# Building a nanobody against a Blautia transcriptional regulator

The target is the Ben and cat operon transcriptional regulator from Blautia, a protein that controls gene expression; the sequence may be one domain of it. The binder is a nanobody. Every structure and every verdict on binding below came from computation, not from experiment.

Target sequence: MDLKQLQYFVACAQTGSFSDATKVLYSTQPSVSKVIKSLEDTLGMQLFERLPRGIRLTVQGQKVYHYACRITNEIDVLENMASRRLLTVKYKL

Starting nanobody: QVQLVESGGGLVQPGRSLRLSCAASGYTISNKVLAWYRQAPGKQRELVASITSDGNPPYADSVKGRFTISRDNGKNTVYLQMNSLKPEDTAVYYCNVVVSGYWGQGTQVTVSS

Residues are numbered sequentially along each chain. In the starting model, the nanobody lay across several target helices and the loop residue Y26. From CDR1, the binder's K32 formed a salt bridge with the target's D76 and E79, Y27 hydrogen-bonded to D76, and V33 touched Y26. CDR2 worked around the target's K23, V24 and Y26, chiefly through S50, T52 and P58. CDR3 placed V98 against V24 and V99 against Q7, while S100 and G101 made backbone hydrogen bonds to Q14 and N73. Framework residues Y37, R45, L47 and W103 widened the contact.

This design was the first parent sequence. Each mutant below was compared with the parent sequence of the moment, and replaced it only if predicted to be better.

## 1. S50Y, T52R, P57E

These three mutations fell in CDR2. S50 bonded to the target's K23 and Y26 and touched V24; T52 rested on Y26, and P57 only grazed it. The mutant was predicted to be a large regression from the parent sequence, which stayed in place. The model gave no reliable placement, so new contacts could not be read. One likely factor was size: tyrosine is far bulkier than the serine it replaced at a closely engaged position.

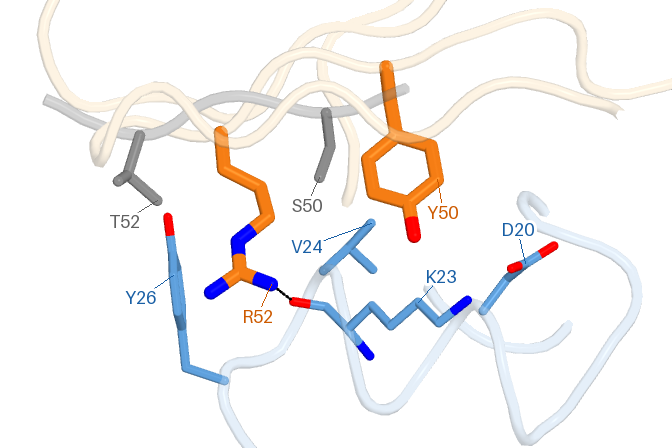
Close-up of S50Y and T52R near the target's D20, K23, V24 and Y26, with old side chains gray, new ones orange and target residues blue. Dashes in these pictures mark polar contacts in a single prediction; a bond that most other predictions lack is treated as absent in the text.

## 2. P57T

This single mutation revisited P57, at the edge of CDR2, where proline made slight contact with the target's Y26. It was predicted to weaken binding to the target, and the parent sequence was kept. T57 held no lasting contact. Nearby, S50 lost its side-chain hydrogen bond to Y26 and P58 no longer touched that residue; R45 also lost its bond to Q14, although Y37 gained contact there. The loss of these neighboring contacts probably mattered more than that of P57's own.

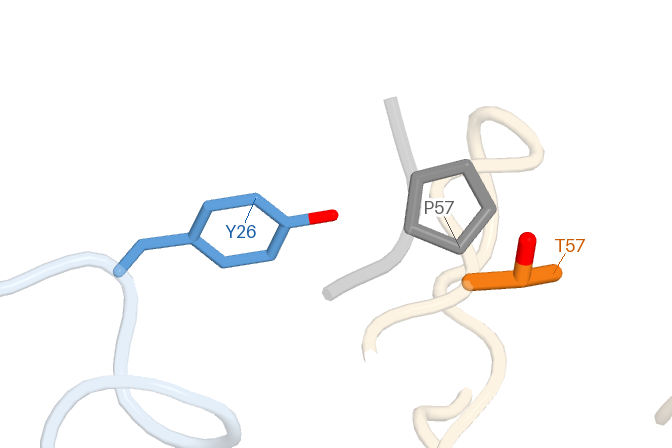
Close-up of P57T near the target's Y26.

## 3. A35G, Y59D, Y102G

In the parent sequence, A35 in CDR1 lightly touched the target's V24, Y59 in CDR2 brushed K23, and Y102 in CDR3 sat near N73, D76 and V77. Together, the three mutations were predicted to disfavor binding strongly, so the parent sequence was unchanged. No dependable pose emerged. The mutant gave up two large aromatic side chains at once, a plausible reason for the drop, but the three effects could not be separated.

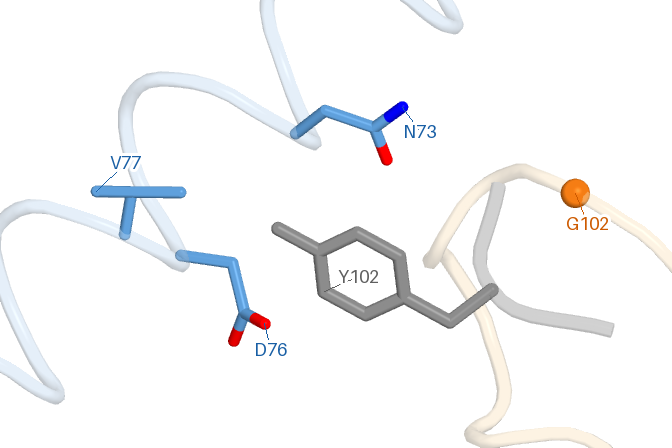
Close-up of Y102G, laid onto the parent's pose, near the target's N73, D76 and V77.

## 4. T28Q

T28, in CDR1, made a backbone hydrogen bond to the target's N80. Its mutation to glutamine was predicted to bring essentially no change from the parent sequence, which was retained. Q28 kept the backbone bond, and its longer side chain also reached S83. That extra contact apparently added little.

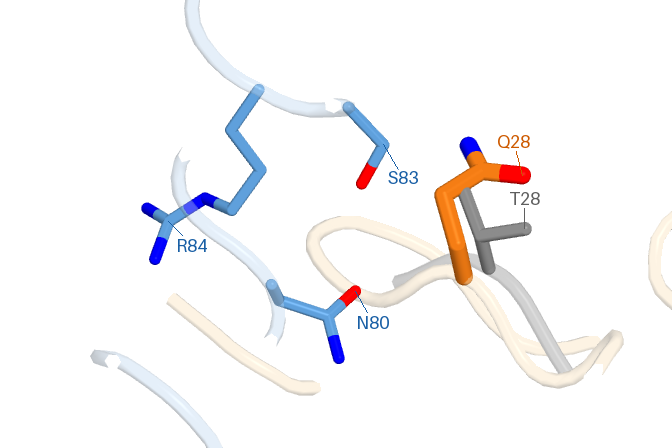
Close-up of T28Q near the target's N80, S83 and R84.

## 5. V99S

V99, in CDR3, touched the target's Q7 and made a backbone hydrogen bond to T72. The mutation to serine was predicted to strengthen binding by a large margin, and this mutant became the new parent sequence. S99 kept both contacts, and its side chain added a hydrogen bond to the backbone of Q7. Because this mutation stood alone, the gain belonged to it; the likely reason was that a small polar side chain suited this spot better than a greasy one.

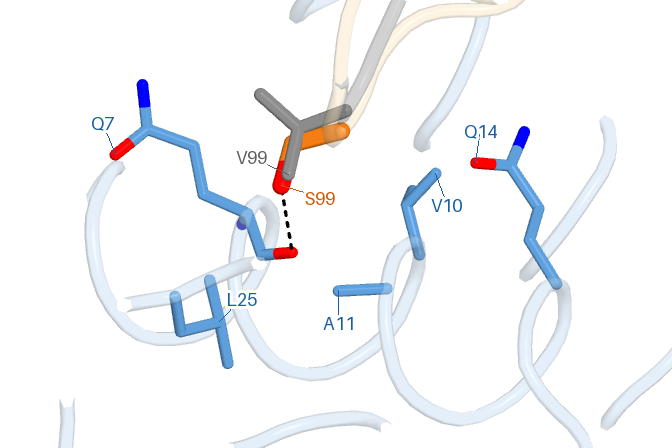
Close-up of V99S near the target's Q7, V10, A11, Q14 and L25.

## 6. V33N, V98I

V33 in CDR1 rested on the target's Y26, and V98 in CDR3 on V24. This pair was predicted to disfavor binding strongly, and the parent sequence carried on. Yet N33 still touched Y26 and I98 still touched V24. S50 lost a backbone hydrogen bond to Y26 while T52 gained one. These contacts did not explain so large a drop, nor did they show which mutation was responsible.

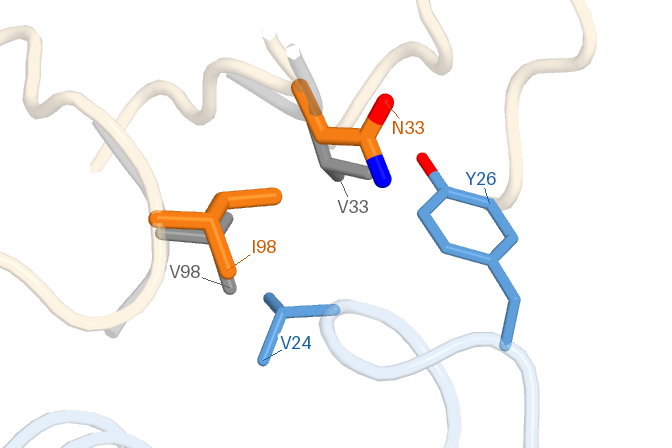
Close-up of V33N and V98I near the target's V24 and Y26.

## 7. S99G, S100G

Both mutations lay in CDR3. S99 bonded to the backbone of the target's Q7 through its side chain and to T72 through its own backbone; S100 made a backbone bond to Q14. The mutant was predicted to be a large regression from the parent sequence, which remained. Both glycines kept their backbone bonds, but G99 lost all contact with Q7. Removing both side chains probably cost useful contact, though the pair left their shares unresolved.

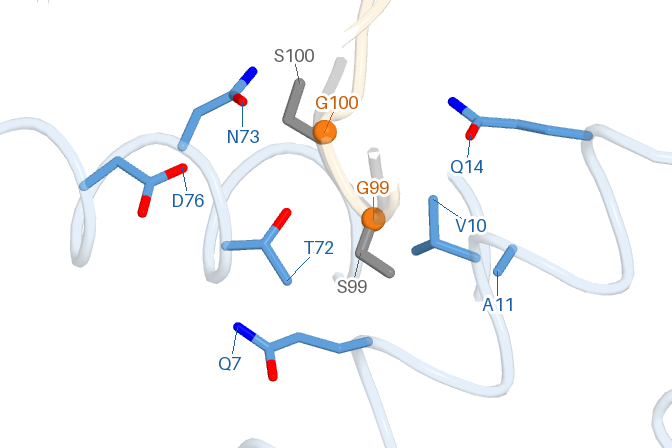
Close-up of S99G and S100G near the target's Q7, V10, A11, Q14, T72, N73 and D76.

## 8. T52G, S99A, S100T

T52 touched the target's Y26, while S99 and S100 held the CDR3 contacts just described. This trio was predicted to leave binding about as it was, and the parent sequence was kept. A99 lost the side-chain bond to Q7 but still touched it. T100 kept its bond to Q14 and reached D76, and G52 made a backbone bond to Y26 as S50 lost both of its own. Gains and losses may have offset one another.

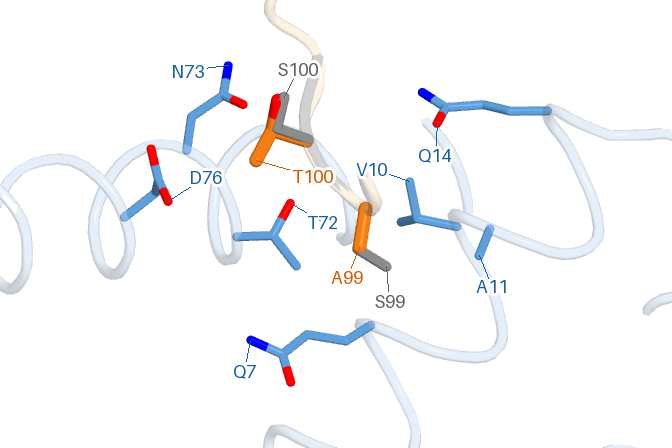
Close-up of S99A and S100T near the target's Q7, V10, A11, Q14, T72, N73 and D76.

## 9. G26W, A35W, Y102D

G26 in CDR1 lay just within reach of the target's R84, and A35 lightly touched V24. Y102 now touched N73 and bonded to its backbone through the side chain. The three mutations together were predicted to disfavor binding strongly, leaving the parent sequence in place. The model could not settle on a trustworthy arrangement. Two bulky tryptophans in place of very small residues were a likely burden, and an aromatic residue was lost at 102.

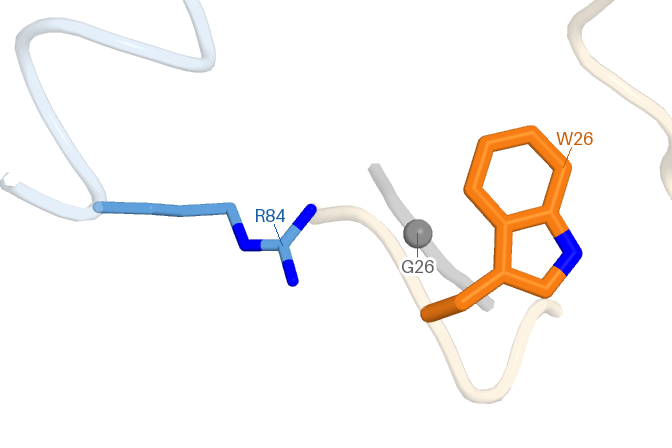
Close-up of G26W, laid onto the parent's pose, near the target's R84.

## 10. Y27N, S100Y

Y27 hydrogen-bonded to the target's D76 and rested on D76 and N80; S100 made its backbone bond to Q14. The pair was predicted to be a regression from the parent sequence, which was retained. N27 kept the bond to D76, and Y100 gained contact with T72 and D76. Elsewhere, however, K32 lost its salt bridge with E79, T28 its bond to N80, and V33 its contact with Y26. Those losses probably outweighed the new aromatic contact.

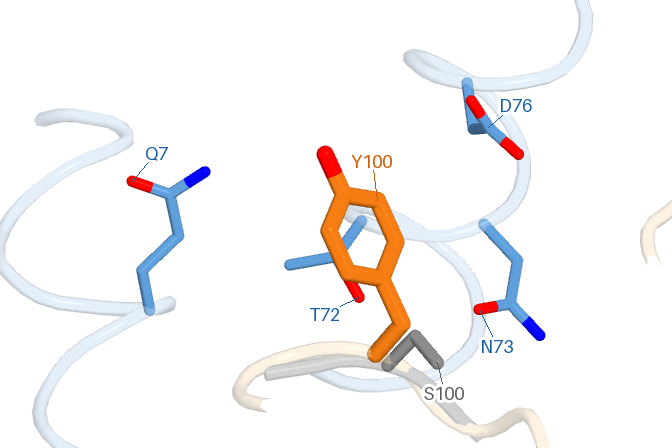
Close-up of S100Y near the target's Q7, T72, N73 and D76.

## 11. P58A, S100T

P58, in CDR2, lay against the target's K23 and Y26, and S100 made its backbone bond to Q14. The two mutations together were predicted to strengthen binding, and the mutant became the parent sequence. A58 kept both contacts and added a backbone hydrogen bond to Y26; N56 gained one too. T100 kept its bond and touched D76. The added contacts around Y26 were a likely source of the gain, but neither mutation was tested alone.

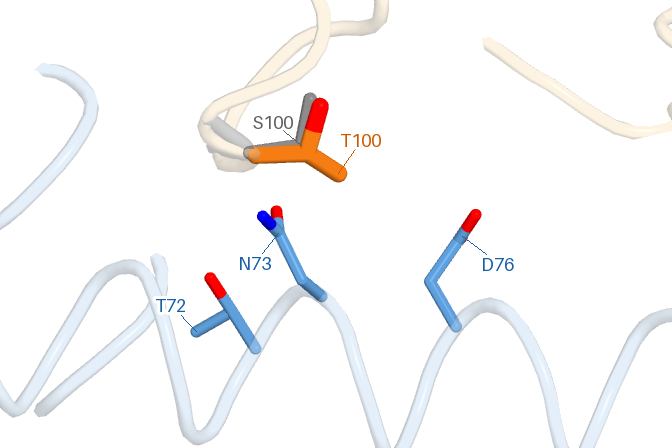
Close-up of S100T near the target's T72, N73 and D76.

## 12. G26Q

G26 still made only marginal contact with the target's R84. Its mutation to glutamine was predicted to be binding-neutral, and the parent sequence was unchanged. Q26 came no closer to R84 in any meaningful way, so the larger polar side chain probably remained a bystander.

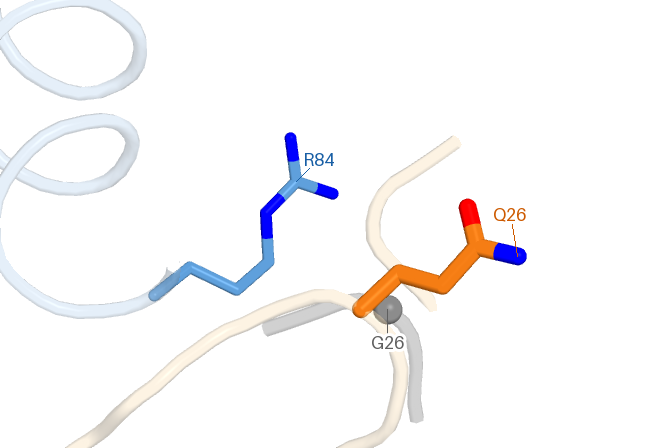
Close-up of G26Q near the target's R84.

## 13. N31Q

N31, in CDR1, had no stable contact with the target. The mutation to glutamine was predicted to bring about no change from the parent sequence, which was kept. Q31 made no stable contact either. The two side chains are chemically alike, so the level result was unsurprising.

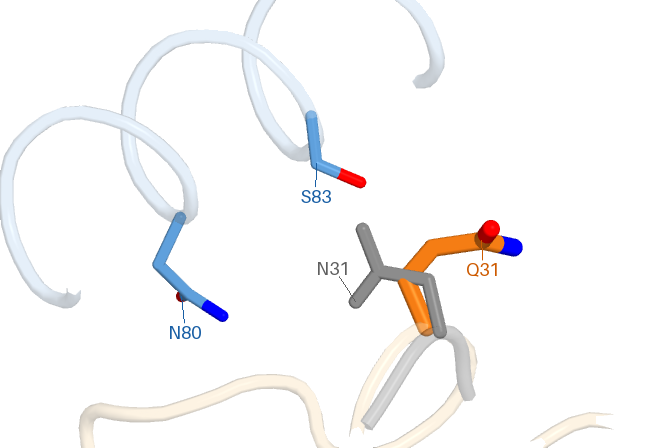
Close-up of N31Q near the target's N80 and S83.

## 14. I51M, Y59I, V98G

In CDR2, I51 and Y59 made backbone hydrogen bonds to the target's Y26 and K23; in CDR3, V98 rested on V24. The three mutations were predicted to weaken binding by a large margin, so the parent sequence stood. No pose was firm enough to interpret. Glycine at 98 removed the side chain that had met V24, and an aromatic was lost at 59; either may have contributed.

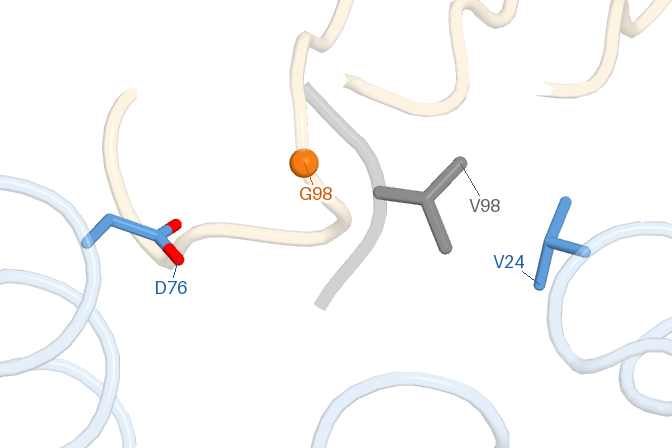
Close-up of V98G near the target's V24 and D76.

## 15. Y27G, V33T, T52N

Y27 bonded to the target's D76 and touched N80, while V33 and T52 both rested on Y26. This combination was predicted to favor binding, and it became the parent sequence. G27 gave up nearly all of tyrosine's contact, though neighboring G26 gained a backbone bond to R84. T33 still touched Y26, and N52 did so while adding a backbone bond. The stronger hold on Y26 may have repaid the loss at 27, but the mutations were not separated.

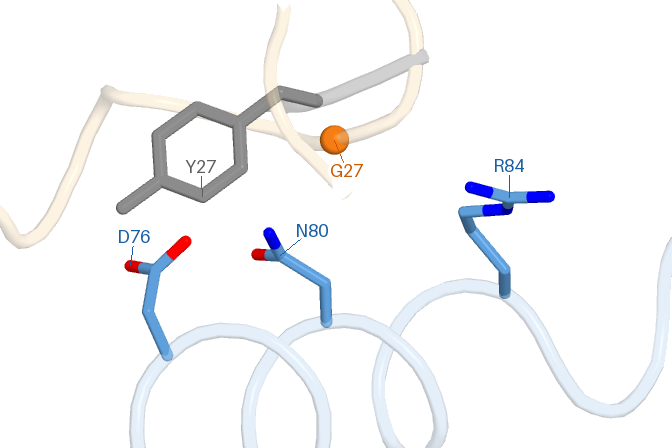
Close-up of Y27G near the target's D76, N80 and R84.

## 16. N56V, N96L, G101Y

N56 in CDR2 made a backbone bond to the target's Y26, N96 in CDR3 skimmed Q14, and G101 made a backbone bond to N73. The mutant was predicted to be a large regression from the parent sequence, which was kept. V56 and Y101 held their bonds; V56 also touched Y26, and Y101 reached Y65 and C69. Y37 lost its contact with Q14. That single loss hardly accounted for the drop, so the contacts left it largely unexplained.

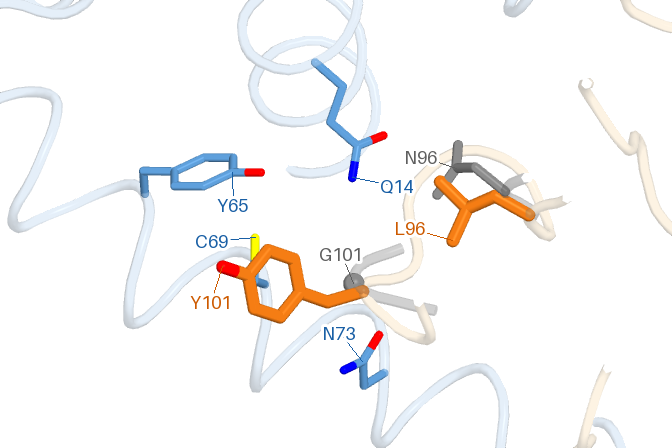
Close-up of G101Y and N96L near the target's Q14, Y65, C69 and N73.

## The final design and what this target wants

The best design was the mutant from section 15, predicted to be far better than the start. It carried Y27G, V33T, T52N, P58A, V99S and S100T.

Final nanobody: QVQLVESGGGLVQPGRSLRLSCAASGGTISNKTLAWYRQAPGKQRELVASINSDGNPAYADSVKGRFTISRDNGKNTVYLQMNSLKPEDTAVYYCNVVSTGYWGQGTQVTVSS

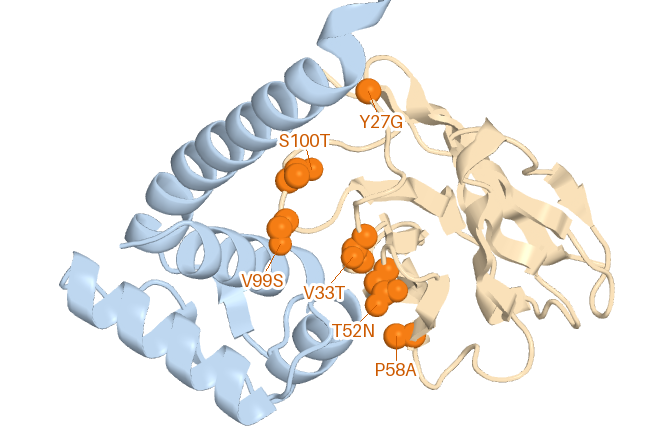
The whole final complex, with the target pale blue, the binder pale orange and side chains that differ from the start shown as orange spheres.

The predictions favored a CDR3 with a small polar residue at 99, beside the target's Q7. Serine there gave the clearest isolated gain; alanine held level only in a combination, and glycine appeared in a mutant that fell sharply. Threonine at 100 appeared in the best design, but never alone.

Around Y26, small residues at 50 and 58 and asparagine at 52 suited the final model, and P57 was better left alone. A positive charge at 32 faced the acidic D76 and E79, and was never mutated. At 98, valine met V24 in every parent sequence. Tyrosine at 59 and 102 was also worth keeping, since mutants without either did poorly, though always alongside other mutations.

Positions 28 and 31 tolerated glutamine, as did 26, so they offered little leverage. The predictions counseled against bulk at 50, 35 and 101, with the caution that each was tested only in combination. More contact alone was no guarantee of a better prediction.